# Fitting a nanobody to an acidic patch on a helix-turn-helix regulator

How does a protein grip a surface crowded with carboxylates? Aspartate and glutamate are comfortable in water, and a binder that covers them has to make up for the water it displaces. That is the problem posed by this site on a bacterial helix-turn-helix transcriptional regulator, where an acidic helix lies beside loops and a strand.

Target sequence: MIRDFFLGFVKIHILHHAAQEPIYVLAMIEELQRHGYELSPGTLYPILHGLEKSGYLNREDRVVNGKVRKYYEITDDGRDALMEARGKMAELAGEVLEGSGPASLPEPSETAQPDEDDFRNHG

Starting nanobody sequence: EVQLLESGGGLVQPGGSLRLSCAASGRTSSIYRMGWFRQAPGKGREFVATISRNTGTTYYGDSVKGRFTISRDNSKNTAYLQMNSLRAEDTAVYYCAAATKPGGYSYILSNYDYWGQGTQVTVSS

This is the structural model for those sequences.
């Protein structure tokens, strides 16, 4: 498995779920495992810390049942990064999955789709 | 270095409209986000609106949401603030600001590296 390749996907998954609601770290591990990512807390915490330091996540400590738990929520800049990543993923999927012709995937925009190059299809 | 030049301020009646412009010059390729803050007399700077250069994503302060619209023209390195349904409490010096990297939340003043000198908006009955 290409480790660095899939760690990029993990970051996008983290931003996606944090955008829906603040996420407790153990719930994030369980969600990533559901998608086939076997990540330890020792691997996940540095990823979360890096996203926080870069300004994409905000950490909030909460006391739950007398214990401190770390929750992560997406920031404004994290939502921007997620939107940019979604656009690049759509472009990549078109190239990699449909590269030989229209019979590979549904025809999403070959008919009357107005040209909305990069700004309206982003979010 | 980035320089920001605001224009379009002035005197307007309550309920009226005004459009501000902020032209960026210098190393404009480093700009990540442009926005507007305002400062009424005796007050600190209040977040008004911000727009991402790459995605066009916008965020607004609660006091202006639904009345003000921020937009941009990346080919001119210019951000615009359309202000509708103006009220006396909108009277302030409006500052353009630019951020060169992600910093988290748009309303945090310290995330903005460059500032214009400001343009006065006065809403007078």
């Amino acid at each position: 498995m290409i480790r660095d390749f899939f760690l990029g996907f993990v970051k996008i998954h983290i931003l996606h779920h944090a955008a829906q609601e603040p996420i407790y770290v153990l719930a994030m591990i369980e969600e990533l495992q559901r998608h086939g990512y076997e990540l330890s807390p020792g691997t996940l915490y540095p990823i979360l810390h890096g996203l926080e330091k870069s300004g994409y996540l905000n950490r909030e400590d909460r006391v739950v049942n007398g214990k401190v738990r770390k929750y992560y929520e997406i920031t404004d800049d994290g939502r921007d990064a997620l939107m940019e990543a979604r656009g690049k993923m759509a472009e990549l999927a078109g190239e990699v999955l449909e590269g030989s012709g229209p019979a590979s995937l549904p025809e999403p925009s070959e008919t009357a789709q107005p040209d909305e190059d990069d700004f309206r299809n982003h979010g | 270095e980035v320089q920001l030049l605001e224009s379009g301020g002035g005197l307007v009646q309550p309920g009226g409209s005004l459009r501000l412009s902020c032209a960026a010059s210098g190393r404009t390729s480093s700009i990540y986000r442009m926005g507007w803050f305002r400062q009424a007399p005796g007050k600190g700077r209040e977040f008004v609106a911000t727009i991402s250069r790459n995605t066009g994503t916008t965020y607004y302060g609660d006091s202006v949401k639904g009345r003000f619209t921020i937009s941009r023209d990346n080919s001119k390195n210019t951000a615009y603030l359309q202000m509708n349904s103006l009220r006396a409490e909108d009277t302030a010096v409006y500052y353009c600001a630019a951020a060169t990297k992600p910093g988290g939340y748009s309303y945090i003043l310290s995330n903005y590296d460059y500032w214009g000198q400001g343009t006065q908006v006065t809403v007078s009955s």

All structures and binding outcomes here are computed by a structure prediction model, and none is measured at the bench. Residues are numbered sequentially along each chain, without an antibody numbering scheme.

In the starting model, all three of the binder's recognition loops reach the site. In CDR1, R33 forms a salt bridge with target D77. In CDR2, S52, T55 and T57 hydrogen-bond to target D80. CDR3 runs across target D76, D77 and the nearby loops. Each variant is made from the running best and compared with it, and its edits carry forward only if it scores higher.

## CDR3 and its neighbouring loops

What happens when Y105→D replaces an aromatic ring in the binder's CDR3 with a short acid?

Result: The modelled interaction gets weaker. The tyrosine lies against target N58 and T75 and hydrogen-bonds to target E73, whereas the aspartate variant cannot be placed reliably. A plausible reading is that the edit gives up these contacts while bringing negative charge to an already acidic surface.

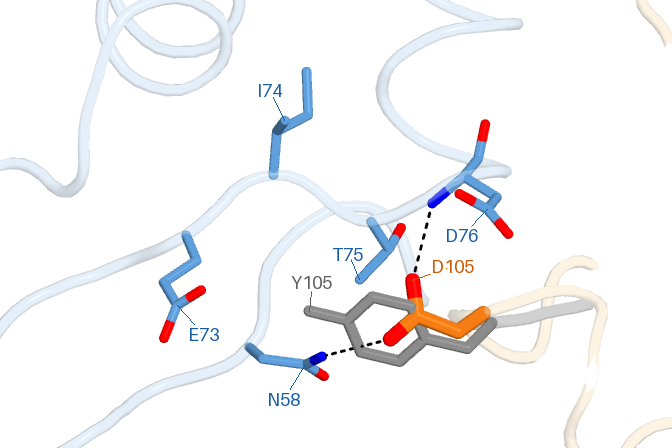
Binder edit Y105→D near target N58, E73 and T75, with the old side chain in gray, the new one in orange and target residues in blue. Each close-up shows one of several predicted models, with close polar atoms joined by dashes; a bond that most other predictions lack is treated as absent in the text.

How does the binder fare with R53→W in CDR2, together with Y105→N and N111→S in CDR3?

Result: This variant scores far below the running best. Its position on the target is uncertain, so no new contacts can be described. Of the original residues, only Y105 touches the target consistently, but that does not single it out as the cause, since the other edits could alter loop shape or charge.

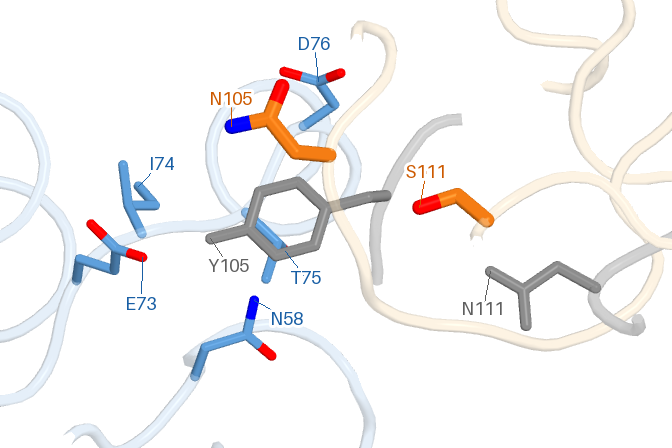
Binder edits Y105→N and N111→S, with target N58, E73, T75 and D76.

What if Y32→S and R33→H in the binder's CDR1 accompany Y105→G?

Result: The variant is a much poorer predicted binder. Originally Y32 rests against target D77 and R33 pairs with its charge; after the edits, no dependable arrangement emerges. Serine is much smaller than tyrosine, histidine is mostly neutral, and glycine removes the ring at 105, so any of these could contribute.

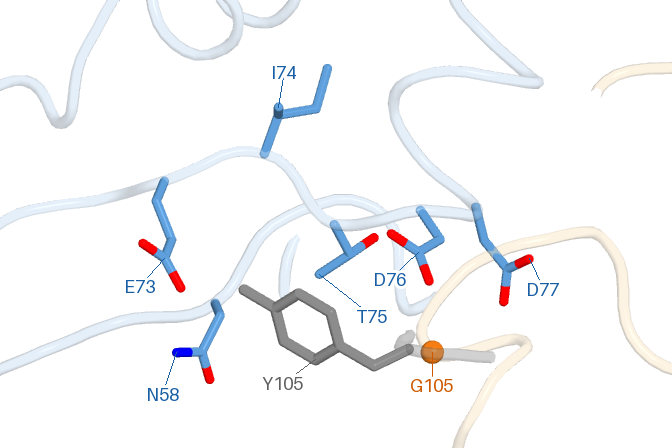
Binder edit Y105→G, overlaid on the earlier pose beside target N58, E73 and T75.

## The CDR3 backbone and the start of the target helix

Is there room for a small branched side chain in CDR3, as in G104→T?

Result: The modelled interaction gets far weaker. Binder G104 works through its main chain, hydrogen-bonding with the backbones of target G55, D76 and D77. With threonine, the model finds no convincing fit. Such a close approach probably depends on glycine's small size, or on backbone angles that other residues adopt with difficulty.

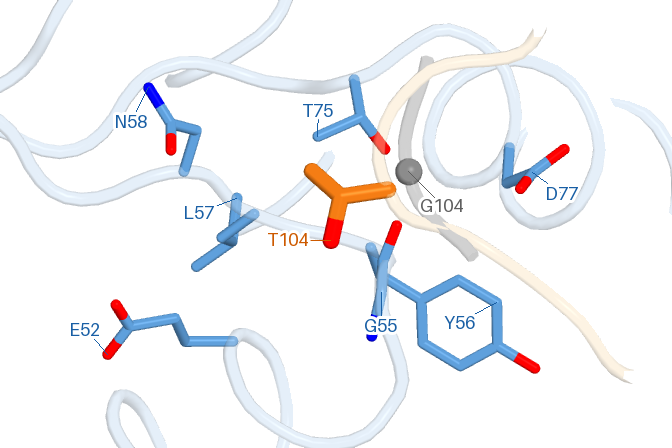
Binder edit G104→T, overlaid on the earlier pose among target G55, Y56, T75 and D77.

What does a positive charge do beside these acids, introduced by the binder edit S106→R?

Result: It scores far below the running best. S106 nestles against target D76 and hydrogen-bonds to it through both its backbone and its hydroxyl. Arginine could in principle form a salt bridge, but no trustworthy complex appears. The likely lesson is that an opposite charge cannot replace a short hydrogen-bond donor in a well-matched position.

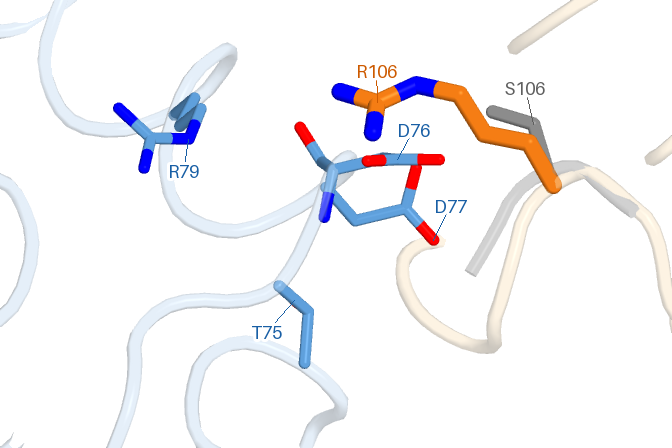
Binder edit S106→R, overlaid on the earlier pose near target D76, D77 and R79.

Suppose the binder takes N54→D in CDR2, with G103→N and S106→G in CDR3. What follows?

Result: Predicted binding is much poorer. Beforehand, N54 only grazes target E84, the G103 backbone bonds to target D77, and S106 holds target D76. Afterwards the binder's placement is unresolved. An acid near E84, a less pliable position 103 and a missing hydroxyl are all possible causes that this variant cannot separate.

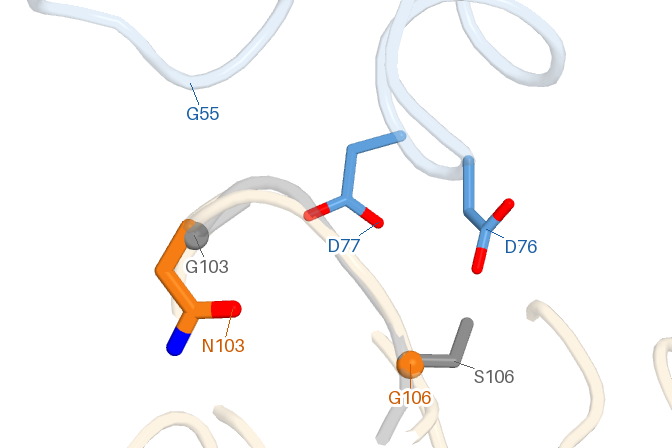
Binder edits G103→N and S106→G, with target G55, D76 and D77.

What does the binder edit Y105→G do on its own?

Result: The variant scores far below the running best. Glycine has no side chain to reach target N58, E73 or T75, and the model settles on no clear complex. This edit alone is therefore enough for a large loss, perhaps because it strips away contact surface and loosens a loop that already has glycines at 103 and 104.

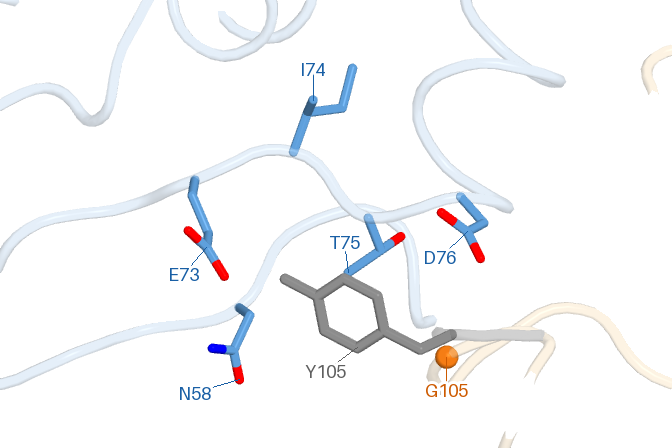
Binder edit Y105→G, overlaid on the earlier pose with target N58, E73 and T75.

And if binder position 106 stays fairly short but turns acidic, through S106→D?

Result: The modelled interaction becomes much weaker. Serine's hydroxyl can donate a hydrogen bond to target D76, while a charged aspartate side chain cannot and would tend to repel it. That explanation is an inference, because the new contacts are too uncertain to read.

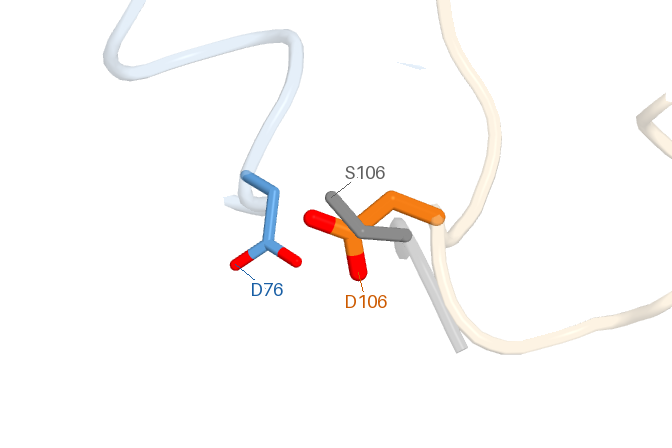
Binder edit S106→D, overlaid on the earlier pose next to target D76.

## CDR1 and CDR3 at the target's aspartates

How does the binder respond to Y32→D in CDR1?

Result: It becomes a far poorer predicted binder. The tyrosine leans on target D77, and the variant has no well-defined position on the target. Putting a carboxylate in place of the ring probably trades a useful contact for repulsion.

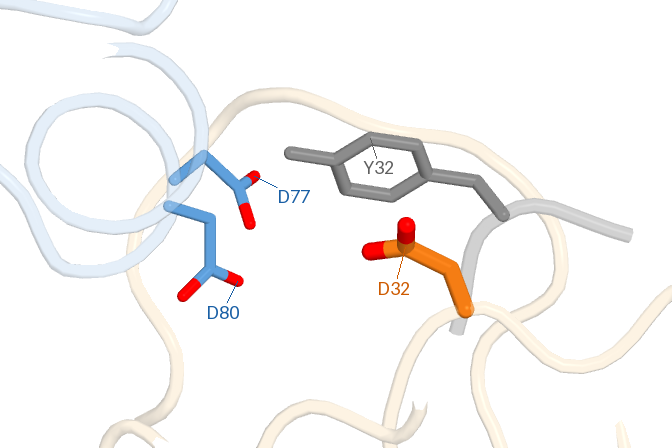
Binder edit Y32→D, with target D77 and D80.

What about an uncharged, hydrophobic side chain in CDR3, through S106→L?

Result: This scores far below the running best. Leucine lacks the hydroxyl that bonds to target D76, and no reliable contacts take that bond's place. With basic, acidic and hydrophobic replacements all faring badly, serine's combination of small size and hydrogen bonding seems to be what matters.

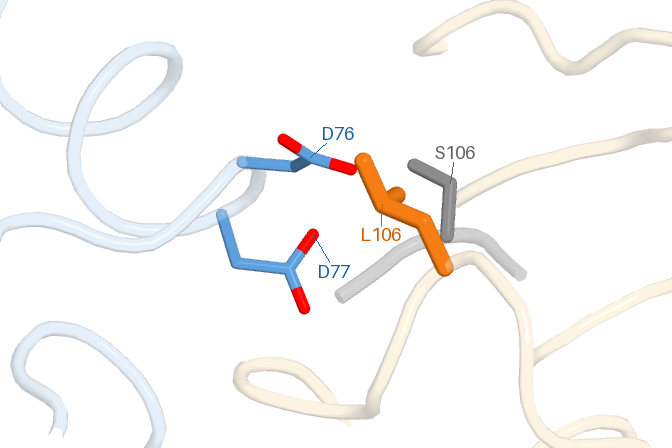
Binder edit S106→L, overlaid on the earlier pose by target D76 and D77.

## CDR2 and CDR3 along the target helix

What comes of S52→Y and T57→L in the binder's CDR2, combined with Y105→N in CDR3?

Result: The modelled interaction gets stronger, and all three edits enter the running best. S52 and T57 originally hydrogen-bond to target D80. The larger Y52 lies across target D76, D77 and D80, with hydrogen bonds to the backbones of D76 and D77 and to the D77 side chain. L57 settles against target R79, D80 and M83, where methionine and the carbon stretch of arginine offer nonpolar surface.

Binder N105 gives up the tyrosine's contacts with target N58 and E73, sitting against target T75 and D76 and bonding to the D76 backbone. Meanwhile, binder Y59 and G104 lose their hydrogen bonds to that backbone. Broader coverage of the helix may outweigh these losses, but no single edit can take the credit, and Y105→N also appears in an earlier variant that scores far lower.

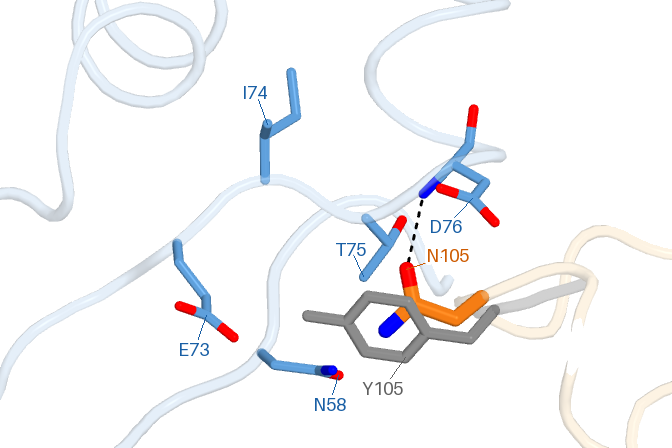
Binder edit Y105→N, with target N58, E73, T75 and D76.

From this design, what is the effect of the binder edits Y52→R, N105→Y and Y107→D?

Result: The variant falls far below the running best. The contacts of Y52 and N105 around target D76 give way to a complex the model cannot pin down. Y107 only brushes D76, but an aspartate there might repel it. Restoring tyrosine at 105 does not rescue this combination, and the edits' separate effects remain unknown.

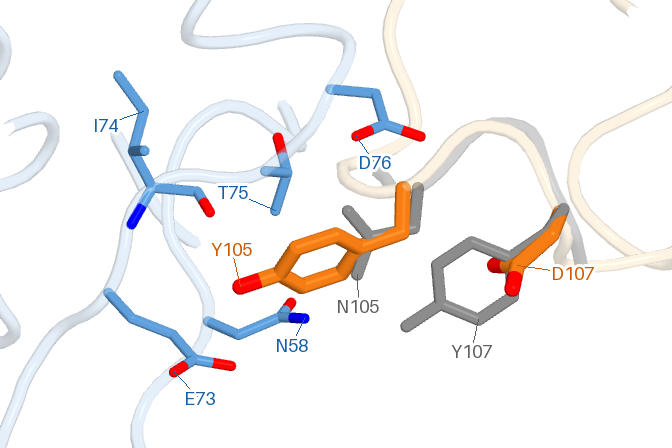
Binder edits N105→Y and Y107→D, overlaid on the earlier pose with target N58, E73, T75 and D76.

How does a long acidic side chain sit in CDR3, with G104→E?

Result: The predicted interaction is far weaker. In the running best, the G104 backbone hydrogen-bonds to target D77; with glutamate, no credible placement is found. Repulsion may play a part, but neutral threonine also causes a large loss, which suggests that space or backbone geometry is the shared problem.

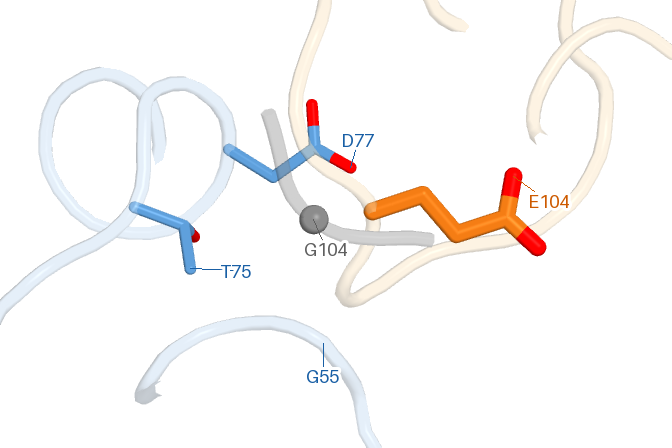
Binder edit G104→E, overlaid on the earlier pose among target G55, T75 and D77.

## The flanks of CDR3 and the centre of the site

What does a glutamate do farther along the binder's CDR3, with S110→E?

Result: This is a better predicted binder, and E110 joins the running best. Neither serine nor glutamate makes a lasting contact with the target here, so the contacts do not explain the gain.

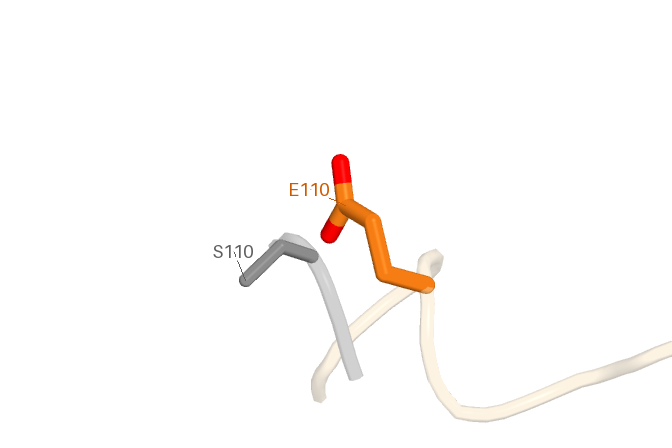
Binder edit S110→E, with no target residue near enough to draw.

What happens when L57→W, G104→N and S106→N enlarge three binder residues at once?

Result: The modelled interaction weakens greatly. Before the edits, L57 covers target R79, D80 and M83, G104 bonds with the backbones of target G55 and D77, and S106 holds target D76. The variant's own contacts cannot be assigned with confidence. Crowding is a reasonable guess, though this combination says little about tryptophan at 57 alone.

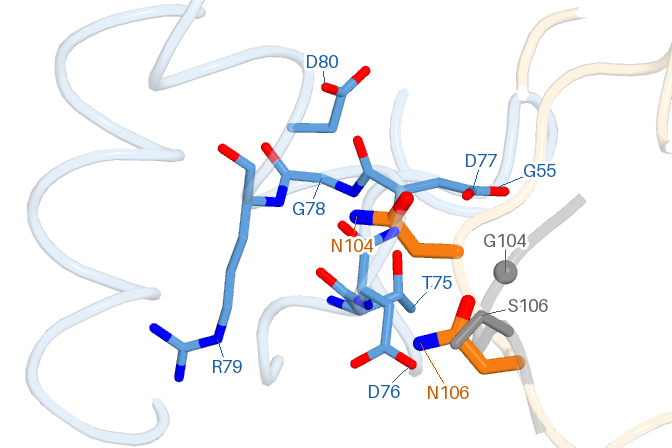
Binder edits G104→N and S106→N, overlaid on the earlier pose with target G55, T75, D76 and D77.

What if K101→G removes a positive side chain from the binder's CDR3?

Result: The variant scores above the running best and replaces it. K101 has no consistent partner on the target, and G101 makes only a glancing contact with target D77, too little to explain the gain. Glycine may help the adjoining stretch of CDR3 settle into place, but that is conjecture.

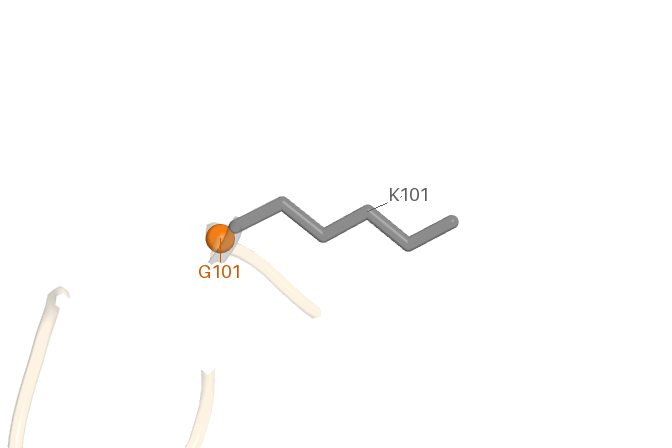
Binder edit K101→G, with no target residue within drawing range.

How does an amide compare with the binder's hydroxyl when S106→N is made alone?

Result: The variant is a much poorer predicted binder. Serine's close, hydrogen-bonded fit with target D76 is replaced by an uncertain arrangement. Asparagine can also donate hydrogen bonds, so the size of the side chain and the position of its donor probably matter as well as its polarity.

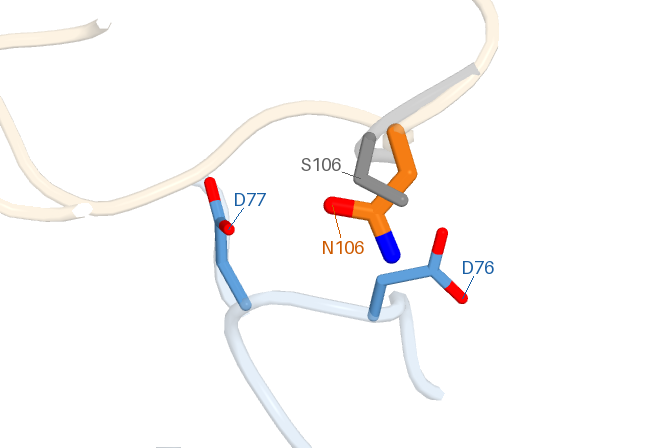
Binder edit S106→N, overlaid on the earlier pose beside target D76 and D77.

What does a lysine do in the binder's CDR2, through Y52→K?

Result: It scores far below the running best. Tyrosine spans target D76, D77 and D80, while the lysine variant yields no secure fit. A flexible, charged chain apparently cannot stand in for a rigid ring that covers the helix and holds a hydroxyl against its backbone.

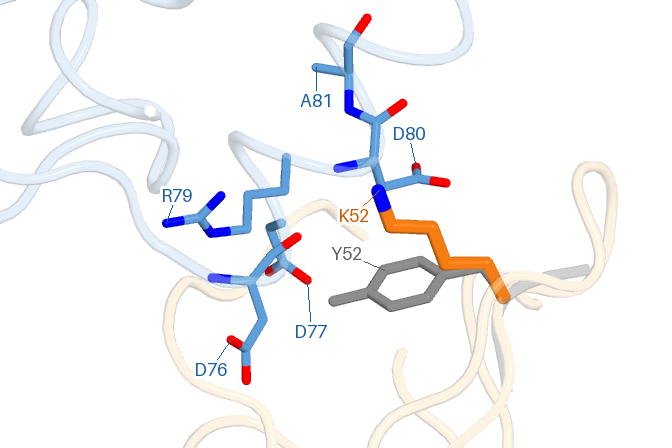
Binder edit Y52→K, overlaid on the earlier pose with target D76, D77, R79 and D80.

## The interface as a whole

The best design overall carries S52→Y, T57→L, K101→G, Y105→N and S110→E. It is a far better predicted binder than the starting nanobody, and its interface is modelled with moderate confidence.

Final sequence: EVQLLESGGGLVQPGGSLRLSCAASGRTSSIYRMGWFRQAPGKGREFVATIYRNTGLTYYGDSVKGRFTISRDNSKNTAYLQMNSLRAEDTAVYYCAAATGPGGNSYILENYDYWGQGTQVTVSS

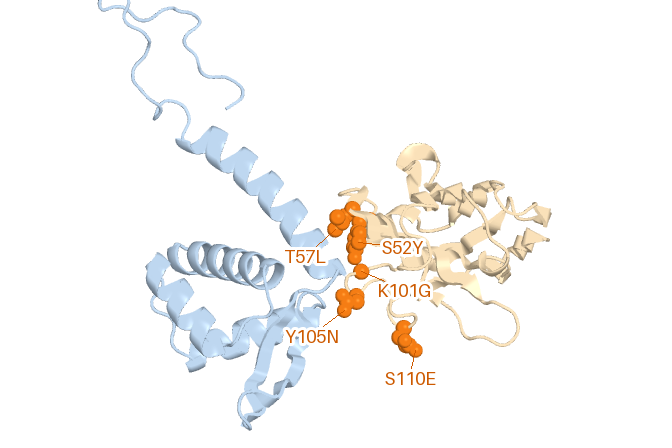
The whole final complex, with the target in pale blue, the binder in pale orange and the side chains that differ from the start as orange spheres.

What, then, does this target want from a binder? The predictions favor closely fitted hydrogen bonds around target D76, D77 and D80. In the binder's CDR3, that means glycine at 104 for a close backbone approach and serine at 106 to engage D76, supported by P102 against target Y56 and the G103 backbone against D77. Position 105 appears to suit a neutral side chain that reaches target T75 and can hydrogen-bond: tyrosine at the start, or asparagine alongside the edited CDR2.

In CDR2, the favored combination has tyrosine at 52 across the target's aspartates and leucine at 57 against target M83, while T55 keeps its bond to target D80. In CDR1, it retains Y32, which in the final model hydrogen-bonds to target D80 and the D77 backbone, and R33, which forms the salt bridge to D77.

The predictions argue against adding a side chain at binder position 104, replacing serine at 106, putting glycine at 105, or placing an acid at 32 or 105. They also caution against choosing by charge alone. Lysine at 52 and arginine at 106 greatly weaken the modelled interaction, while adding an acid at 110 and removing a lysine at 101, both outside the main contacts, strengthen it. On this acidic patch, the predictions mostly favor neutral residues whose size and hydrogen bonds match the surface.